Interviewer: What surface does this nanobody cover on its target, the Hemophilus-specific protein from Pasteurellaceae?

The target sequence is: MSNYVKTELSEQFRIVAVEFDLEDNRIFELGERINAEYEVAYMNGYNWAAFLRAYLSIYRPSLLELLEEDPEAECYYVTYPLSEKSKEKARELKNIIVYLVENEDEILNFIGEHIDNIEWD

The starting nanobody is: QLQLVESGGGLVQAGGSMRLSCAASGSISRYIMGWHRQAPGKQRELVAAIASSYTYYDDSVKGRFTISRDNTKNTVYLQMNSLKVEDTAVYYCARTSLFRPEEVYWGQGTQVTVSS

Predicted starting complex, target first:
Amino acid sequence: MSNYVKTELSEQFRIVAVEFDLEDNRIFELGERINAEYEVAYMNGYNWAAFLRAYLSIYRPSLLELLEEDPEAECYYVTYPLSEKSKEKARELKNIIVYLVENEDEILNFIGEHIDNIEWD
Amino acid sequence: QLQLVESGGGLVQAGGSMRLSCAASGSISRYIMGWHRQAPGKQRELVAAIASSYTYYDDSVKGRFTISRDNTKNTVYLQMNSLKVEDTAVYYCARTSLFRPEEVYWGQGTQVTVSS
Repeated sequence: MSNYVKTELSEQFRIVAVEFDLEDNRIFELGERINAEYEVAYMNGYNWAAFLRAYLSIYRPSLLELLEEDPEAECYYVTYPLSEKSKEKARELKNIIVYLVENEDEILNFIGEHIDNIEWD
Repeated sequence: QLQLVESGGGLVQAGGSMRLSCAASGSISRYIMGWHRQAPGKQRELVAAIASSYTYYDDSVKGRFTISRDNTKNTVYLQMNSLKVEDTAVYYCARTSLFRPEEVYWGQGTQVTVSS
């Protein structure tokens, strides 16, 4: 089940948010496997933000528009200004995260190809 | 259990300024942080809140109060300028979650007294 990543919105603050929970055992173990291959990739929330920023810049750059990142060590957390378009962007970002978690080799190959260009931290 | 500790309150003359701080024992970055106040005999009211870079202010304090936060110090601030006697209250810090809105944590409060 992909309950490790969620979207939610606030009408009061006019935002939509995506929260990726890195404390989920599956995600923690995935991070450890990535780190075993790439020493620089601790895969805390800051590293996931750096990886996703690089990944999206190449494959889905529109998802970076108006995106505000506010990660922490145990969580990747981002927001958009609320609109019908940003609700769809949040769903797409969630689906991309699920896809990457379920296709670990794509993560490893991307990191290997871009290791010098990912701003780790 | 998460603890929120307010500080910075006290006595100030009308027209003066005061800065409140709220130190959290845990992360605040993915949460809605708020300042509420309760004057004697009145209901507790939301004064200001911050989520990510977005802010909310009650109409009674717009232009006079500024909420801010420092996620690296797990601290939220309320800068209060042009204080009025009507701002006299106990000010409470609160942490709520967009994703878990039933989980609300409150501080113990700090007294702000504005004298004429």

Designer: It covers several strands and their neighboring loops, where hydrophobic side chains lie among acidic ones. Numbering is sequential along each chain, with no antibody scheme. All structures and outcomes here are computed predictions about the interface, not measurements.

Interviewer: What does Ala51Ile in the binder's CDR2 do?

Designer: Predicted affinity rises, and this becomes the baseline. Alanine only grazes target Ile15, while isoleucine rests against both Phe13 and Ile15, probably filling space on that hydrophobic patch.

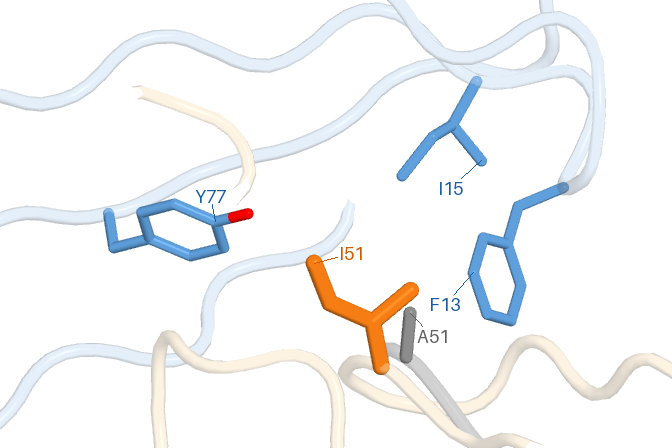
Ala51Ile is shown with the old side chain gray, the new one orange, and target Phe13, Ile15 and Tyr77 blue. In every panel, a dashed line is a polar contact in that particular model; the text counts only contacts that most of the models share.

Interviewer: And Tyr54Phe, in the same loop?

Designer: Predicted affinity is about level, so the baseline stays. Both rings touch target Phe13 and Ile15. The tyrosine's hydrogen bond to target Thr79 disappears, suggesting it contributes little.

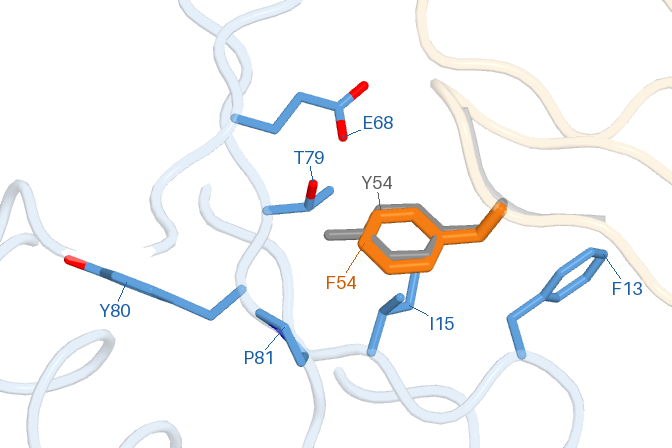
Tyr54Phe is shown with target Phe13, Ile15 and Thr79.

Interviewer: What about Ala49Met in CDR2, with Phe99Tyr and Arg100His in CDR3?

Designer: Predicted affinity falls steeply, and the variant cannot be placed reliably. In the baseline, Ala49 touches target Phe13, Phe99 lies across the strands, and Arg100 forms a salt bridge with target Glu19. Added bulk or lost charge could be responsible.

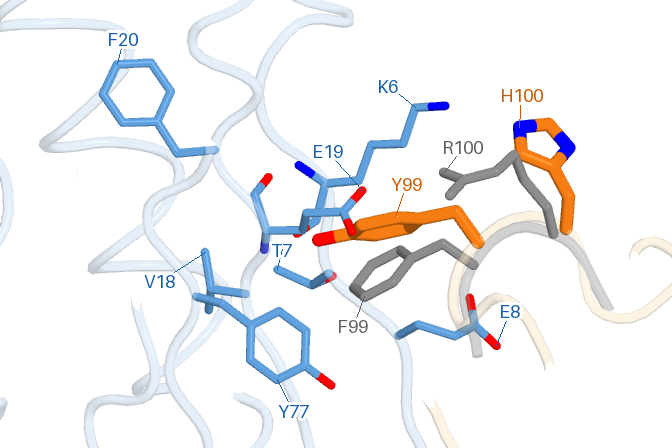
Phe99Tyr and Arg100His are laid onto the earlier pose, near target Glu8, Glu19 and Tyr77.

Interviewer: How does Ser29Glu in CDR1 fare with Ser52Arg and Tyr56Asn in CDR2?

Designer: It is far inferior by the score, with no dependable binding arrangement. Baseline Ser29 sits near target Asp70 and Glu72, which might repel a glutamate. Ser52's hydrogen bond to target Asp70 and Tyr56's packing against target Gln12 and Phe13 are also at stake.

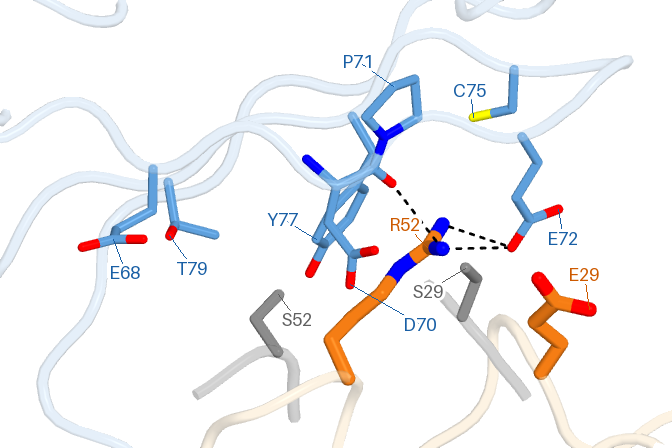
Ser52Arg and Ser29Glu are shown with target Glu68, Asp70 and Glu72.

Interviewer: What happens with Ser52Asn, Tyr54Asn and Tyr56Met?

Designer: Predicted affinity is higher, and all three enter the baseline. Asn52 trades serine's hydrogen bond to target Asp70 for one to Thr79, and lies against Glu68 and Asp70. Asn54 keeps only glancing contact, while Met56 still covers target Gln12 and Phe13. No single substitution can take the credit.

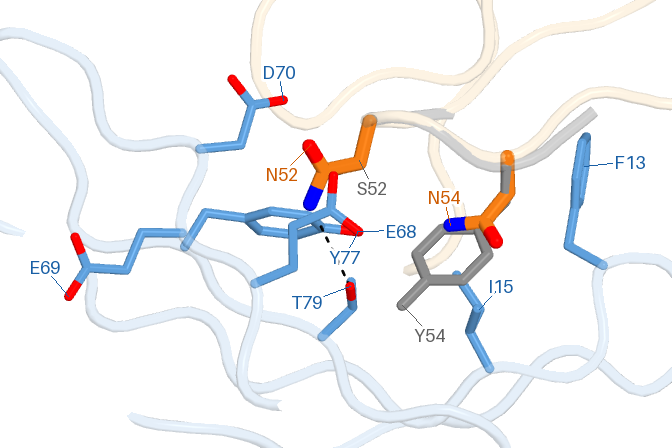
Tyr54Asn and Ser52Asn are shown with target Ile15, Glu68, Asp70 and Thr79.

Interviewer: And Ser53Thr in CDR2, with Leu98Trp and Phe99Met in CDR3?

Designer: Predicted affinity is much lower, and the nanobody's placement is uncertain. Baseline Ser53 hydrogen-bonds to target Glu68, and Leu98 lies along target Glu8, Leu9 and Ser10. Reshaping Leu98 and Phe99 together may spoil CDR3's fit on the strands.

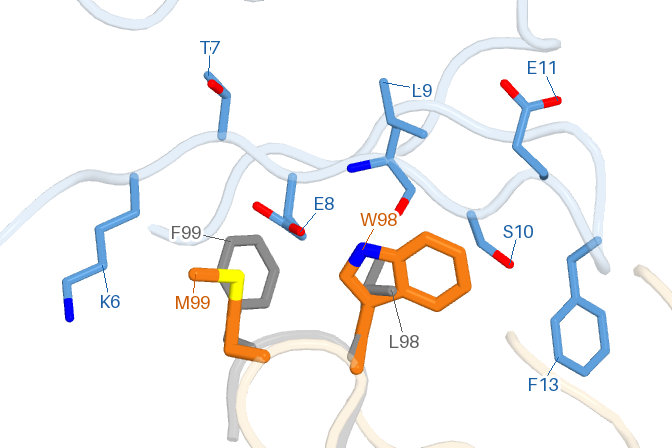
Phe99Met and Leu98Trp are laid onto the earlier pose, near target Lys6, Glu8 and Ser10.

Interviewer: What does Met56Tyr do alone?

Designer: Predicted affinity is essentially unchanged, so Met56 stays. Either side chain covers target Gln12 and Phe13. This suggests that the gain accompanying Met56 comes from position 52, 54 or both.

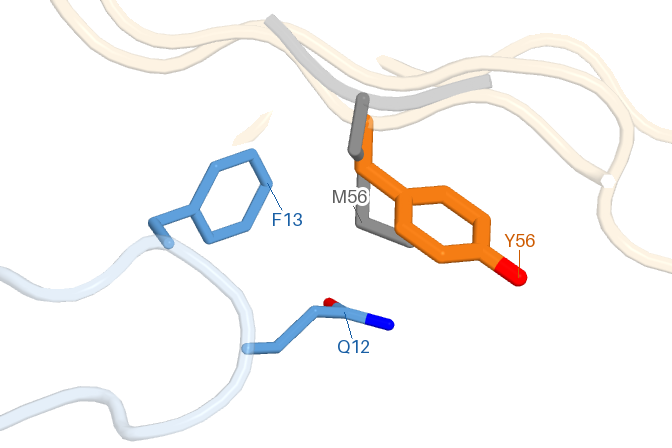
Met56Tyr is shown with target Gln12 and Phe13.

Interviewer: And a round combining Asn52Ser, Asn54Gly and Met56Tyr?

Designer: Predicted affinity falls. Ser52 keeps the hydrogen bond to target Thr79 but loses the packing against Glu68 and Asp70, and Gly54 merely brushes target Phe13. Binder Leu98 also leaves target Leu9 and Ser10. Since Met56Tyr is neutral alone, the smaller residues are the likelier cause.

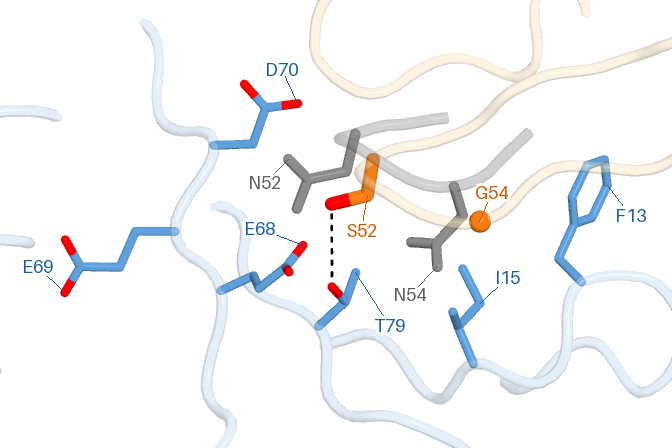
Asn52Ser and Asn54Gly are shown with target Phe13, Glu68, Asp70 and Thr79.

Interviewer: What about Ser29Arg, Asn52Leu and Asn54Phe?

Designer: That variant is inferior by the score. Arg29 replaces serine's hydrogen bonds with a salt bridge to target Asp70, Leu52 reaches target Tyr77, and Phe54 meets target Ile15. However, hydrogen bonds from position 52 to target Thr79 and from framework Asn71 to target Asp70 vanish, as does Leu98's contact with target Leu9. These losses may outweigh the gains.

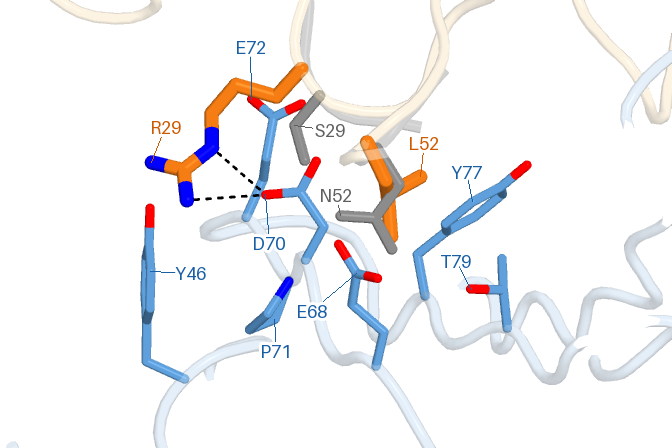
Asn52Leu and Ser29Arg are shown with target Asp70, Glu72, Tyr77 and Thr79.

Interviewer: How does Phe99Ser fare?

Designer: Predicted affinity falls sharply. The ring spans target Lys6, Thr7, Glu8, Ala17, Glu19 and Tyr77, whereas serine offers just a backbone hydrogen bond to Glu8. Binder Arg100 also loses its salt bridge, so the ring probably both covers the strands and steadies CDR3.

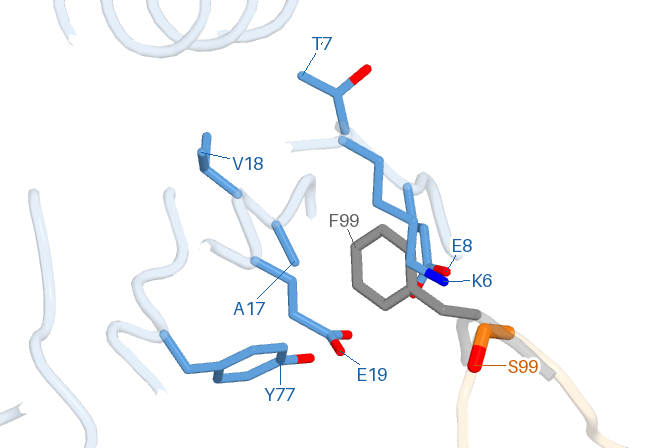
Phe99Ser is shown with target Lys6, Glu8, Ala17, Glu19 and Tyr77.

Interviewer: And Ser27Met and Ser29Asp in CDR1, with Met56Gly?

Designer: Predicted affinity is far lower, and no trustworthy complex emerges. The baseline serines hydrogen-bond to the target loop from Asp70 to Glu72. Methionine lacks their hydroxyl, aspartate risks repulsion, and glycine has no side chain to cover target Gln12 and Phe13. Any of these could contribute.

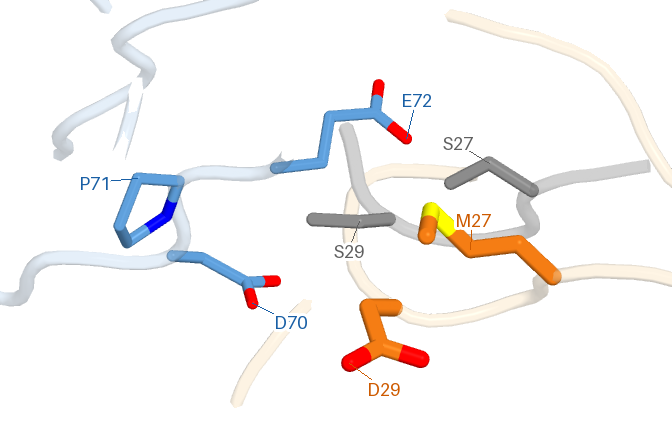
Ser29Asp and Ser27Met are shown with target Asp70, Pro71 and Glu72.

Interviewer: What comes of Ile32Val in CDR1, with Ile51Leu and Arg100Ser?

Designer: This round gives lower predicted affinity. Val32 and Leu51 both still touch target Phe13, and Leu51 keeps target Ile15 while adding Tyr77. Ser100 makes no lasting contact, so the missing salt bridge to target Glu19 is the likeliest explanation.

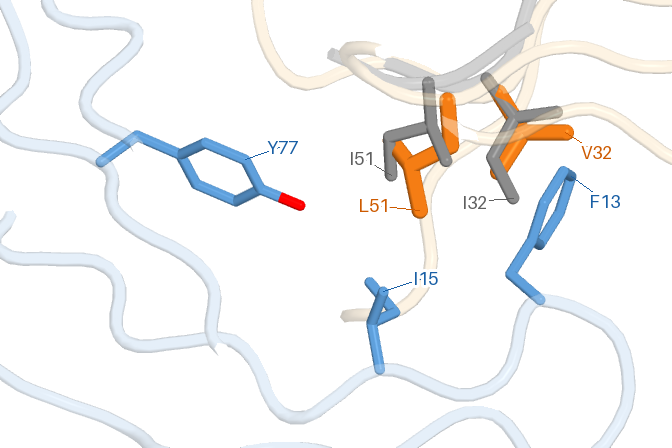
Ile51Leu and Ile32Val are shown with target Phe13, Ile15 and Tyr77.

Interviewer: What about Asn52Asp, Asn54Ile and Arg100Lys?

Designer: By the score, it is greatly inferior. Ile54 touches target Ile15, but Asp52 puts a negative charge beside target Glu68 and Asp70. Lys100, though positive, fails to hold target Glu19. Repulsion and the lost salt bridge plausibly add up.

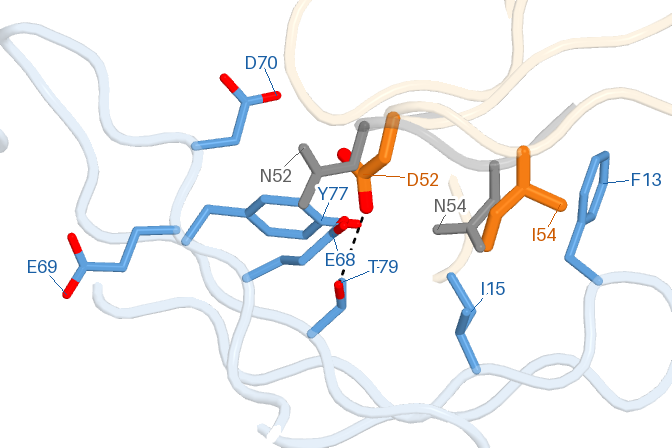
Asn52Asp and Asn54Ile are shown with target Ile15, Glu68, Asp70 and Thr79.

Interviewer: And Asn52Gln, with Arg100Asp and Pro101Ala in CDR3?

Designer: There is a large fall in predicted affinity. Gln52 adds contacts, including a hydrogen bond to the backbone of target Glu68, but Asp100 reverses the charge that pairs with target Glu19, which may dominate. Binder Arg30 also loses its salt bridge to target Glu72. Neither residue at 101 holds the target, so contacts cannot reveal its role.

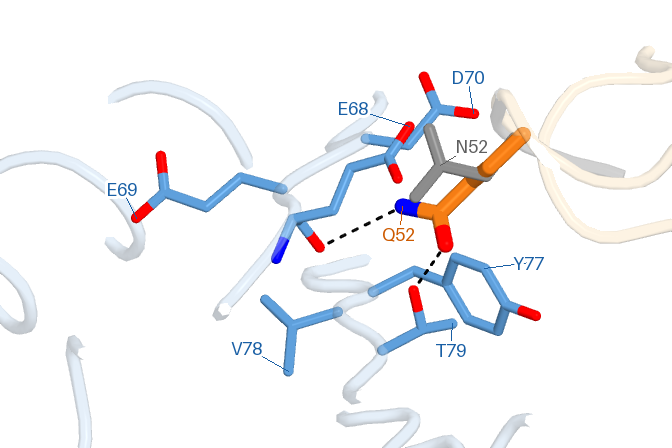
Asn52Gln is shown with target Glu68, Asp70, Tyr77 and Thr79.

Interviewer: How do Asn52Met, Ser53Arg and Met56Val fare?

Designer: The combination is superior by the score and becomes the baseline. Met52 gives up a hydrogen bond but stretches across target Glu68, Glu69, Asp70, Tyr77 and Thr79. Arg53 replaces hydrogen bonds to target Glu68 with a salt bridge, and Val56 retains target Gln12 and Phe13. Broader packing and complementary charge may both help, although Leu98 loses target Leu9.

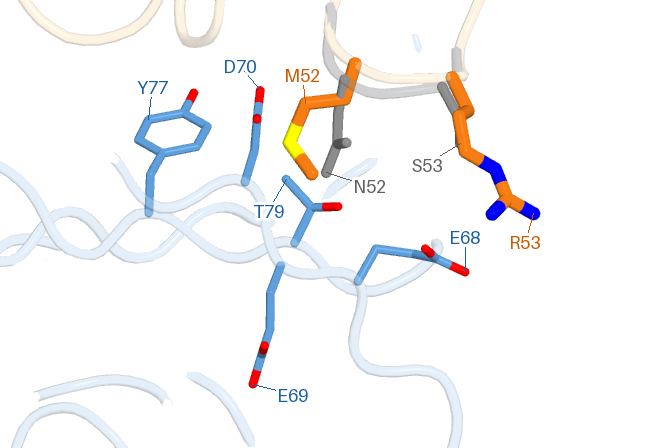
Asn52Met and Ser53Arg are shown with target Glu68, Asp70, Tyr77 and Thr79.

Interviewer: What does Met52Ser do?

Designer: Predicted affinity is lower, so Met52 stays. Serine hydrogen-bonds to target Asp70 but gives up methionine's broad packing, which appears to be worth more here.

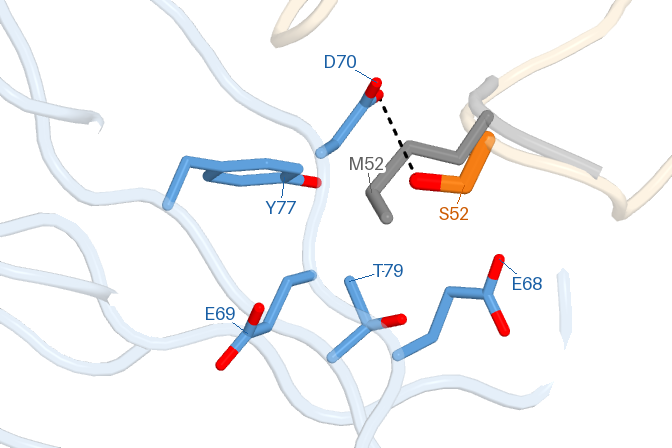
Met52Ser is shown with target Glu68, Asp70, Tyr77 and Thr79.

Interviewer: Which design is best overall?

Designer: The one carrying Ala51Ile, Ser52Met, Ser53Arg, Tyr54Asn and Tyr56Val, all in CDR2. Its predicted affinity is far higher than the starting design's, and its interface is modelled with confidence.

Its sequence is: QLQLVESGGGLVQAGGSMRLSCAASGSISRYIMGWHRQAPGKQRELVAAIIMRNTVYDDSVKGRFTISRDNTKNTVYLQMNSLKVEDTAVYYCARTSLFRPEEVYWGQGTQVTVSS

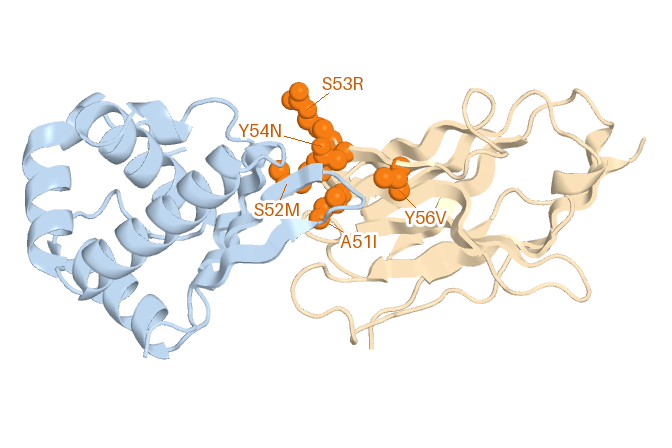
The final complex shows the target in pale blue and the binder in pale orange, with side chains that differ from the start as orange spheres.

Interviewer: So what does this target want from a binder?

Designer: The predictions favor hydrophobic packing bordered by positive charge. Single substitutions support Phe99 across the strands, Ile51 on target Phe13 and Ile15, and Met52 between the acidic loop and target Tyr77, each over a small side chain.

Evidence from combined substitutions is less direct, but favors Arg100 facing target Glu19, Arg53 facing target Glu68, and small hydrogen-bonding residues at binder positions 27 and 29. Binder Arg30 and Arg69 also form salt bridges, though neither is varied. Positions 54 and 56 seem more tolerant.

The predictions argue against shrinking the main packing residues, replacing Arg100, or putting acidic side chains at binder positions 29, 52 and 100. Positive charge alone is no guarantee, since the variants with arginine at 29 or 52, or lysine at 100, all have lower predicted affinity.